# Shaping a nanobody against an HTH domain-containing protein

The target is an HTH domain-containing protein from a Planctomycetaceae bacterium.

Target sequence: MRYEQSLAIAKRHSRLVALIRSGKYSSPSLAEALEVSEQTIYRDIEFLKAQGLRIGSVRRAKGWAYQLLNESSRVLSQKRSSPQ

Starting nanobody, numbered sequentially along its chain: DVQLVESGGGLVNPGGSLRLSCAASGRPISTLSMGWFRQAPGKEREFVVAISYNGDTYDAVSLEGRFTISRDNAKNTVYLQINSLRPEDTAVYYCASLVILPLPDGGLLLYYNYWGQGTLVTVSS

This is the structural model for those sequences.
Amino acid sequence: MRYEQSLAIAKRHSRLVALIRSGKYSSPSLAEALEVSEQTIYRDIEFLKAQGLRIGSVRRAKGWAYQLLNESSRVLSQKRSSPQ
Amino acid sequence: DVQLVESGGGLVNPGGSLRLSCAASGRPISTLSMGWFRQAPGKEREFVVAISYNGDTYDAVSLEGRFTISRDNAKNTVYLQINSLRPEDTAVYYCASLVILPLPDGGLLLYYNYWGQGTLVTVSS
Repeated sequence: MRYEQSLAIAKRHSRLVALIRSGKYSSPSLAEALEVSEQTIYRDIEFLKAQGLRIGSVRRAKGWAYQLLNESSRVLSQKRSSPQ
Repeated sequence: DVQLVESGGGLVNPGGSLRLSCAASGRPISTLSMGWFRQAPGKEREFVVAISYNGDTYDAVSLEGRFTISRDNAKNTVYLQINSLRPEDTAVYYCASLVILPLPDGGLLLYYNYWGQGTLVTVSS
């Protein structure tokens, strides 16, 4: 198992979602900001959609951008092992 | 589309325990992250516990571990076990499907997808 790979992907997903929430990014600009290929962006978006993110598109003066449609909250939590 | 139906609420005595159920349809819960939330009268809805699709669980820090989430994939049902019930636990309890993004500082960013209708828990005094 590649623990560092899993953490890197989780960090990329968190950054990707933050950028999509801003409403200013398309696939090329996300790829540039995150220093990955556009194909990686497409795969990440499909994975996040499968998890339940509702990602739409909005037309802006400078072209299309992704838009995040879910309501969200930030919460304080602690991770626990599963009960027996 | 996913539909969520909570059940198991009712009137309970302080110090008691209660298990709530959230029956899901439309998708296998093994592919979803799910959470429990509650809303007491006059207060904002608050996070209680969550389970990610990969099985990791997360508790609200303020609730002292009295709330445990679990799931039964065969029944497509998520559970909330509430122990050591107190009058301040009186609330409508909701289940929801989520996307859970853990943050580097230990917090969570939760994105809400589908909500249940809620089930009322009343703890007598």

All structures and binding effects here are computed predictions that only experiments could confirm.

## CDR3 along the target's strand

In the binder's CDR3 loop, Gly107 grazes the target's Val75 and Ser77, while Leu109 rests against its Arg74. Do G107L and L109E together weaken predicted binding?

No, they strengthen it, and the pair is carried forward as the running best. Leu107 packs against target Leu76, and Glu109 forms salt bridges with target Arg21 and Arg74. The binder's Gly106 gains backbone hydrogen bonding with target Ser77, though its Asp105 loses a salt bridge to Arg74. Added hydrophobic contact and matched charges are both plausible causes, which this step cannot separate.

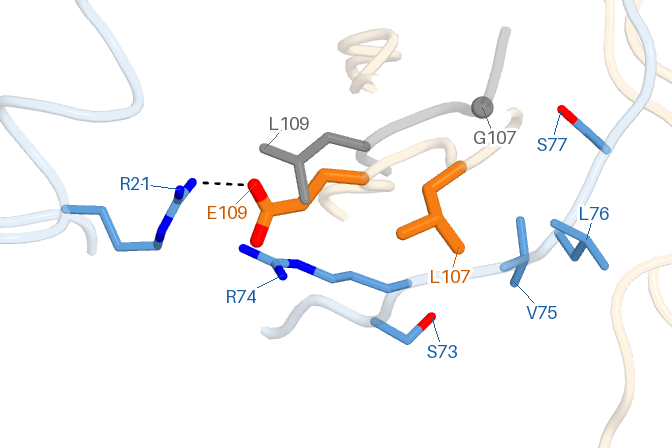
G107L and L109E near target Arg21, Arg74 and Leu76, with old side chains gray, new ones orange and target residues blue. Each close-up shows one of several predicted models, with close polar atoms joined by dashes; some don't hold up in repeat predictions, and the text doesn't count them.

Gly106 now pairs with the backbone of target Ser77, and CDR3's Asn113 touches target Gly52 and hydrogen-bonds to Arg54. Is the modelled effect of G106P with N113V enhancing, neutral or detrimental?

Severely detrimental: no reliable bound arrangement emerges. Proline restricts the backbone and has no amide hydrogen to donate, while valine lacks asparagine's polar side chain. Either could be responsible.

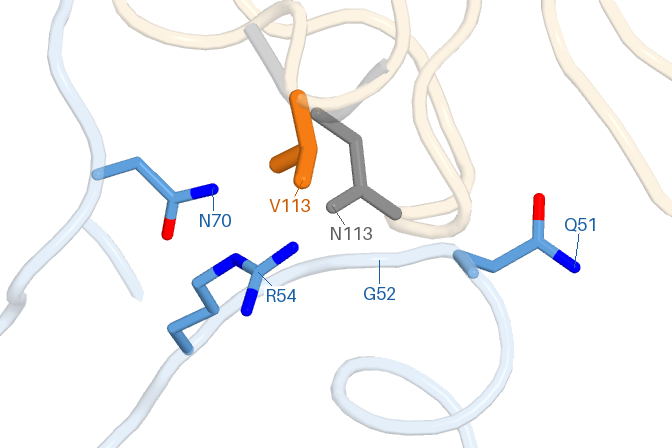
N113V laid onto the earlier design's pose, near target Gly52 and Arg54.

CDR3's Tyr111 nestles among target Val17, Leu53, Leu68, Asn70 and Ser72 and hydrogen-bonds to Arg21. Its neighbor Tyr112 lies along target Asn70 to Ser73, hydrogen-bonding through backbone and side chain. Would Y111N with Y112P make predicted binding better or worse?

Much worse. Asn111 keeps only Leu53 and Asn70, and Pro112 merely brushes Asn70 and Glu71. Lost hydrophobic packing and broken backbone pairing probably both contribute.

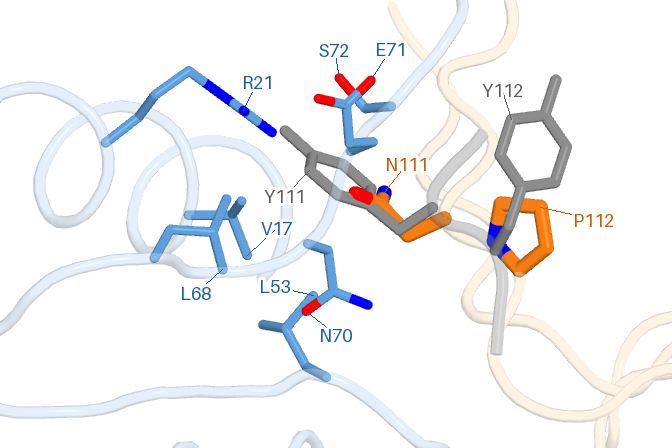
Y111N and Y112P near target Val17, Leu53, Asn70 and Glu71.

The next step combines G106F, at the glycine bonded to target Ser77, with Y114F, at a CDR3 tyrosine that only skims target Arg54. Is this binder expected to be worse than the running best?

Yes, far worse, and the complex cannot be placed with confidence. Since Y114F only removes a hydroxyl from a marginal contact, suspicion falls on the bulk added at 106, though neither change is tested alone.

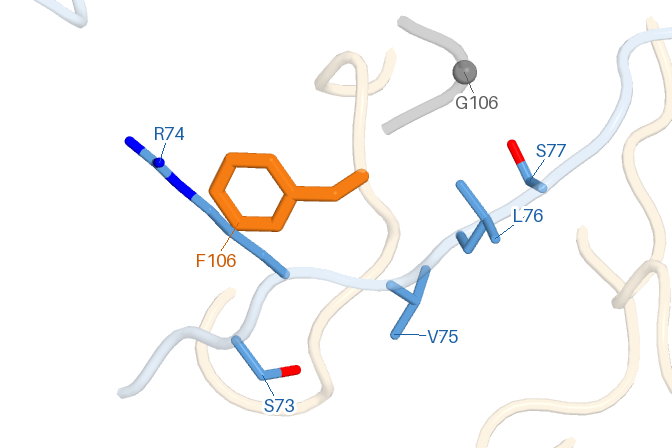
G106F laid onto the earlier design's pose, near target Val75, Leu76 and Ser77.

The binder's Glu109 forms salt bridges with target Arg21 and Arg74. If E109K reverses its charge, does predicted binding suffer?

No, it holds about steady, and Glu109 stays. Lys109 still packs against Arg74, despite lying near the like charge of Arg21. This suggests that the salt bridges add little overall, perhaps because water screens the charges.

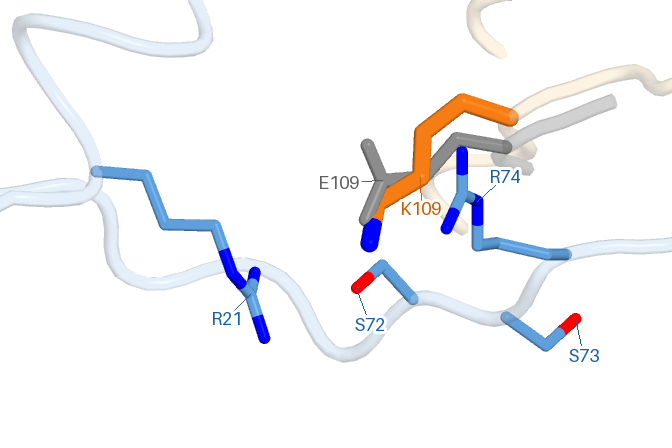
E109K near target Arg21 and Arg74.

## CDR2 and the hydrophobic patch beneath CDR3

The binder's Ser52, in CDR2, has no lasting contact with the target. Might S52L make for a weaker binder in the prediction?

A stronger one, in fact, and it becomes the running best. Leu52 makes no lasting contact either, but binder Tyr58 now packs against target Ser77, and the backbone of Asn113 bonds to target Arg54. Leucine may settle the binder's own loops, although the contacts do not establish a cause.

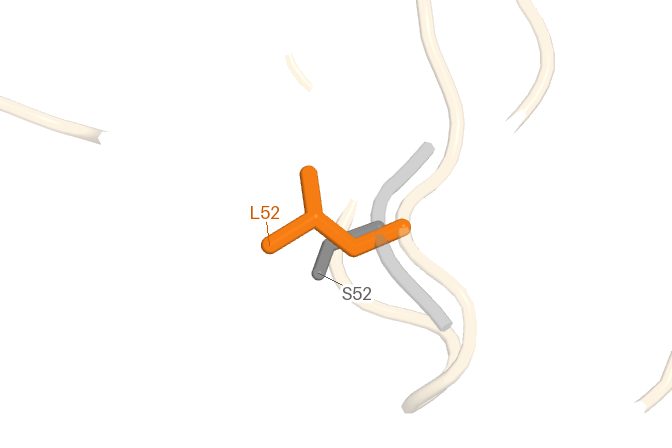
S52L, with no target residue close enough to be drawn.

Tyr111 sits on the patch formed by target Val17, Leu53 and Leu68 and hydrogen-bonds to Arg21. How would you classify the predicted effect of Y111F, which removes its hydroxyl?

Detrimental. Phe111 keeps the packing but now presses against Arg21 without a hydrogen bond, and binder Leu108 loses its packing on target Val75. A large ring here may need a polar tip to sit comfortably beside the arginine.

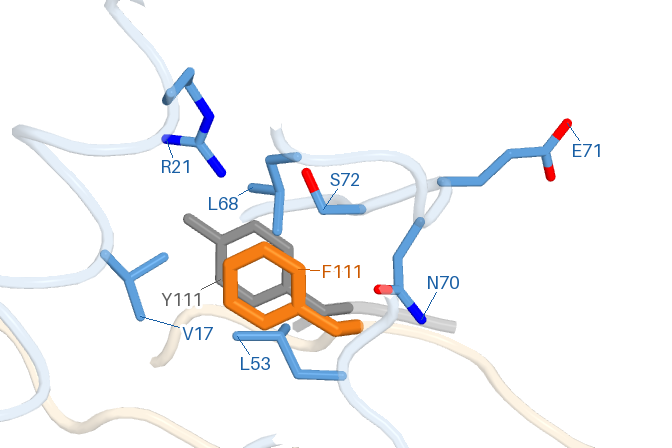
Y111F near target Val17, Arg21, Leu53 and Leu68.

CDR3's Val99 packs against target Gln51, Gly52 and Leu53, the last of which Tyr111 also touches. Would V99H with Y111H be modelled as binding better or worse?

Considerably worse. His99 retains only Leu53. His111 hydrogen-bonds to Ser72 but gives up Val17, Leu68 and Arg21, and binder Thr31 loses its backbone bond to target Gln51. Polar rings seem a poor match for this greasy surface, though the blame cannot be divided.

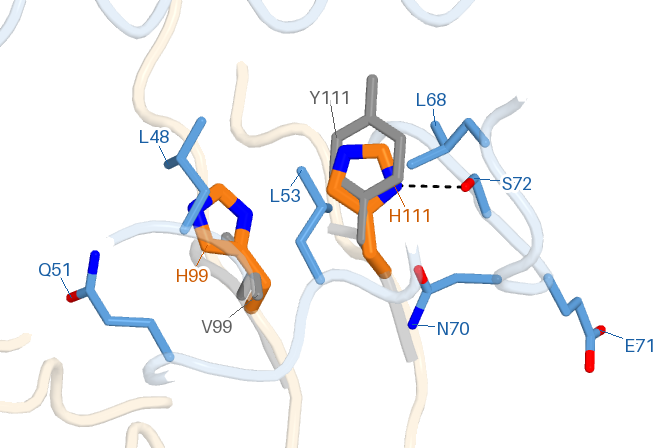
V99H and Y111H near target Gln51, Leu53, Leu68 and Ser72.

CDR3's Pro102 lightly touches Ser14 on a target helix, while Tyr111 covers the hydrophobic patch and bonds to Arg21. After P102R and Y111K, is predicted binding poorer than in the running best?

Yes, by a wide margin. Arg102 makes a backbone hydrogen bond to Ser14 but lies near target Lys79. Lys111 keeps much of the packing and bonds to Ser72, yet loses Val17 and sits close to Arg21. Repulsion may contribute, as may the cost of putting a charge on a hydrophobic surface.

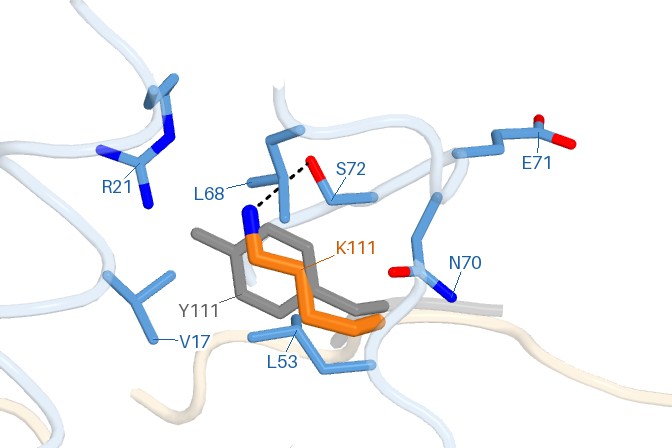
Y111K near target Val17, Arg21, Leu53 and Ser72.

## CDR2 beside the target's C-terminal stretch

Thr57 of CDR2 pairs with target Arg80, backbone to backbone. If T57W is made, is binding expected to suffer?

No, it stays about level, and the change is not kept. Trp57 preserves the pairing, packs against target Arg80 and Gln84, and hydrogen-bonds to the backbone of Ser81. Extra contact with a possibly mobile chain end seems to be worth little.

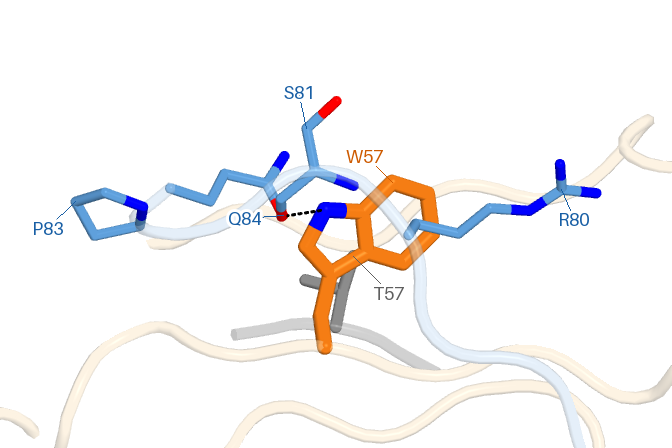
T57W near target Arg80, Ser81 and Gln84.

Next door, the binder's Tyr58 lies against target Ser77 and Lys79. Does Y58D give a weaker binder in the model?

Yes, a weaker one. Asp58 touches Gln78 and Lys79 but forms no salt bridge, and binder Asp56 stops packing against Lys79. The broad ring probably supports this stretch better than a short acid can.

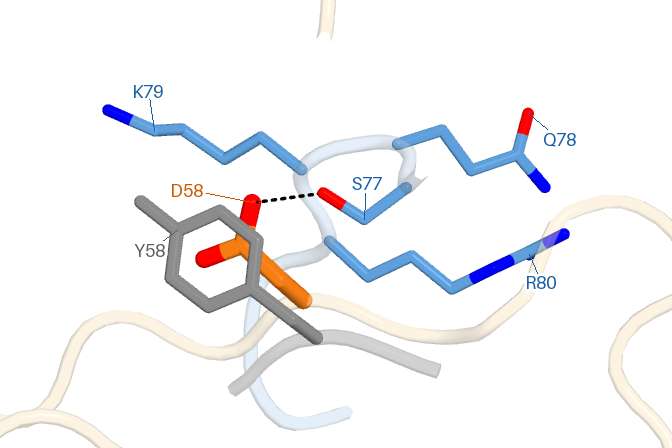
Y58D near target Ser77, Gln78 and Lys79.

CDR2's Asp56 packs against target Lys79 and forms a salt bridge with it, while Tyr114 sits at the fringe of target Arg54. Are D56N and Y114H together predicted to be enhancing, neutral or detrimental?

Neutral, so the running best stands. Asn56 keeps the packing without the salt bridge, and His114 remains just as peripheral. Unless the changes offset each other, this charge pair appears dispensable.

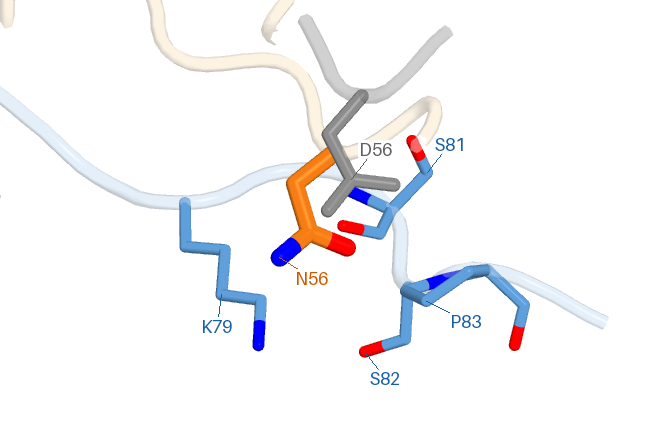
D56N near target Lys79 and Ser81.

## CDR3 across the helix and strand

Tyr111 fills the hydrophobic patch and bonds to target Arg21, while Asn113 touches target Gly52 and bonds to Arg54. Would the larger side chains of Y111W and N113F help or hurt predicted binding?

They hurt it badly. Trp111 leans on Arg21 without a hydrogen bond and loses Leu53. Phe113 spreads over Gln51, Gly52 and Leu53 but drops the bonds to Arg54, and binder Tyr53 loses its packing on target Gln51. Crowding and lost hydrogen bonds are both plausible explanations.

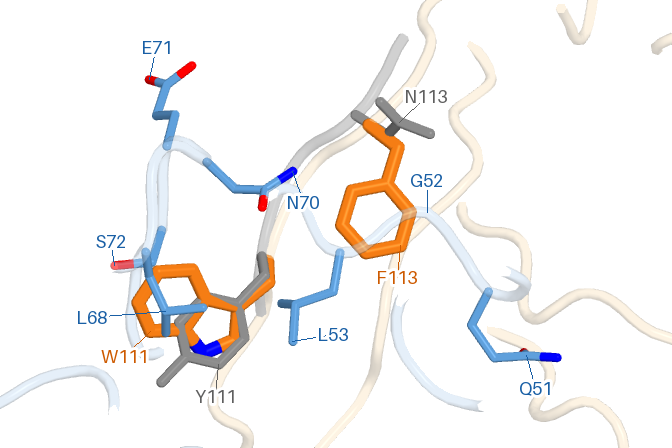
Y111W and N113F near target Gln51, Gly52, Leu53 and Leu68.

The backbone of binder Tyr112 bonds to target Asn70 and Glu71, while its side chain covers Glu71 to Ser73 and hydrogen-bonds to Ser73. Is Y112I expected to bind less well than the running best?

Yes, less well. Ile112 keeps the backbone bonds but loses Ser72 and Ser73. New contacts elsewhere, including binder Trp115 with target Glu71, do not make up the difference, so tyrosine's reach and hydroxyl probably matter.

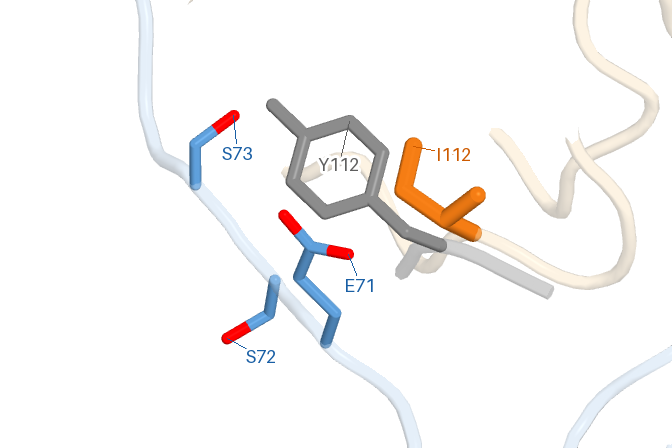
Y112I near target Glu71, Ser72 and Ser73.

Gly106 holds target Ser77 entirely through its backbone. If G106I is the only change, does modelled binding suffer?

Yes, severely, and no dependable complex is predicted. This time the effect belongs to position 106 alone. Together with the proline and phenylalanine variants, it suggests that the loop needs a backbone shape or a close fit that glycine allows.

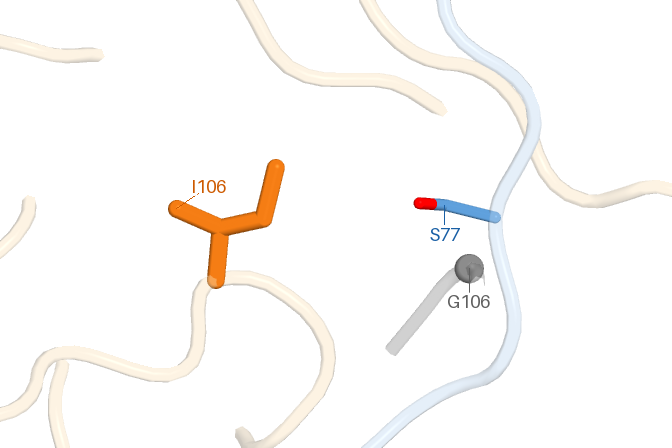
G106I laid onto the earlier design's pose, near target Ser77.

CDR3's Leu108 pairs with the backbone of target Val75 and packs against Val75 and Ser77. Might L108M weaken predicted binding?

No, it is roughly equivalent, and leucine stays. Met108 reproduces these contacts, as one might expect from a hydrophobic side chain of similar size on an unchanged backbone.

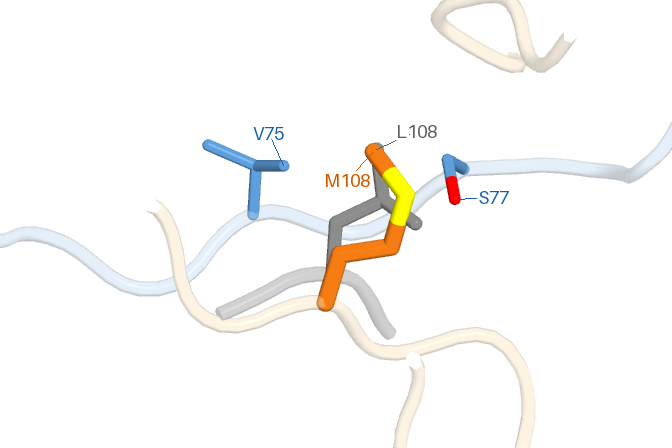
L108M near target Val75 and Ser77.

Tyr111 touches target Val17, Leu53, Leu68, Asn70 and Ser72 and bonds to Arg21, while Tyr114 hardly reaches target Arg54. Is the computed effect of Y111L with Y114L enhancing, neutral or detrimental?

Enhancing, and both changes are kept. Leu111 packs only against Val17, Asn70 and Ser72, and Leu114 stays marginal. Elsewhere, binder Ser33 bonds to target Gln51, Leu101 reaches target His13, and the backbone of Pro102 bonds to target Ser14, though Leu108 loses its packing on target Val75.

A compact nonpolar residue at 111 may let the loop settle against the helix without pressing on Arg21, but Y114L could equally contribute. Evidently this design can do without the hydrogen bond to Arg21.

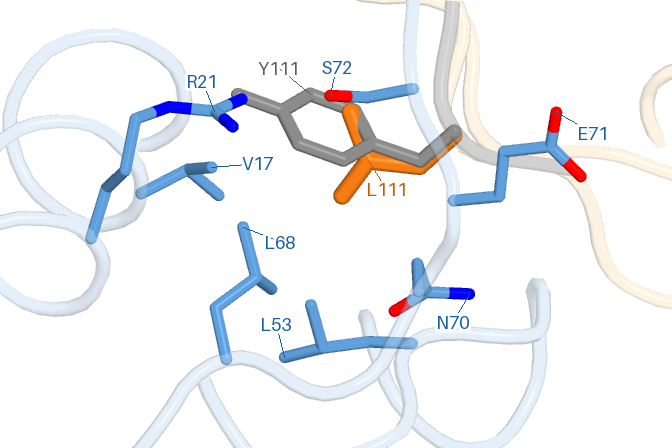
Y111L near target Val17, Arg21, Asn70 and Ser72.

## What the target wants from a binder

The best design overall carries S52L, G107L, L109E, Y111L and Y114L. It is predicted to bind far better than the starting nanobody, with a confidently modelled interface.

Final sequence: DVQLVESGGGLVNPGGSLRLSCAASGRPISTLSMGWFRQAPGKEREFVVAILYNGDTYDAVSLEGRFTISRDNAKNTVYLQINSLRPEDTAVYYCASLVILPLPDGLLELLYNLWGQGTLVTVSS

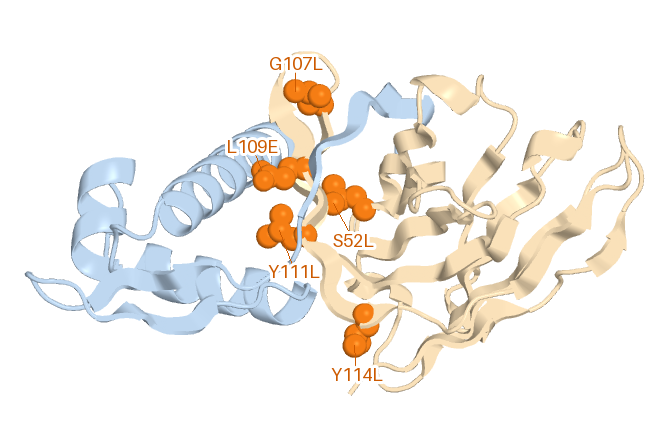
The final complex, with the target pale blue, the binder pale orange and side chains that differ from the start as orange spheres.

The predictions favor a binder that follows the target's strand through backbone hydrogen bonds. Binder positions 112, 110, 108 and 106 pair with target Glu71, Ser73, Val75 and Ser77, and positions 59 and 57 continue along Gln78 to Ser81. Within this arrangement, they favor glycine at 106 and tyrosine at 58 and 112, with either leucine or methionine at 108.

Over target Val17 and Leu53, the favored binder side chains are nonpolar and modest in size: Val99, Leu101 and Leu111, the last tested only alongside Leu114. Tyrosine suits 111 better than phenylalanine does. Asn113 is worth keeping for its bonds to target Arg54, although it was never changed alone. Leu52 helps, apparently indirectly, and Leu107, introduced together with Glu109, covers target Leu76.

Charge at binder positions 56 and 109 and extra bulk at 57 seem to matter little. The predictions argue against replacing Gly106 or trading away the tyrosine rings at 58 and 112. Less certainly, because these changes came in pairs, they also disfavor proline at 112 and asparagine, histidine, lysine or tryptophan at 111.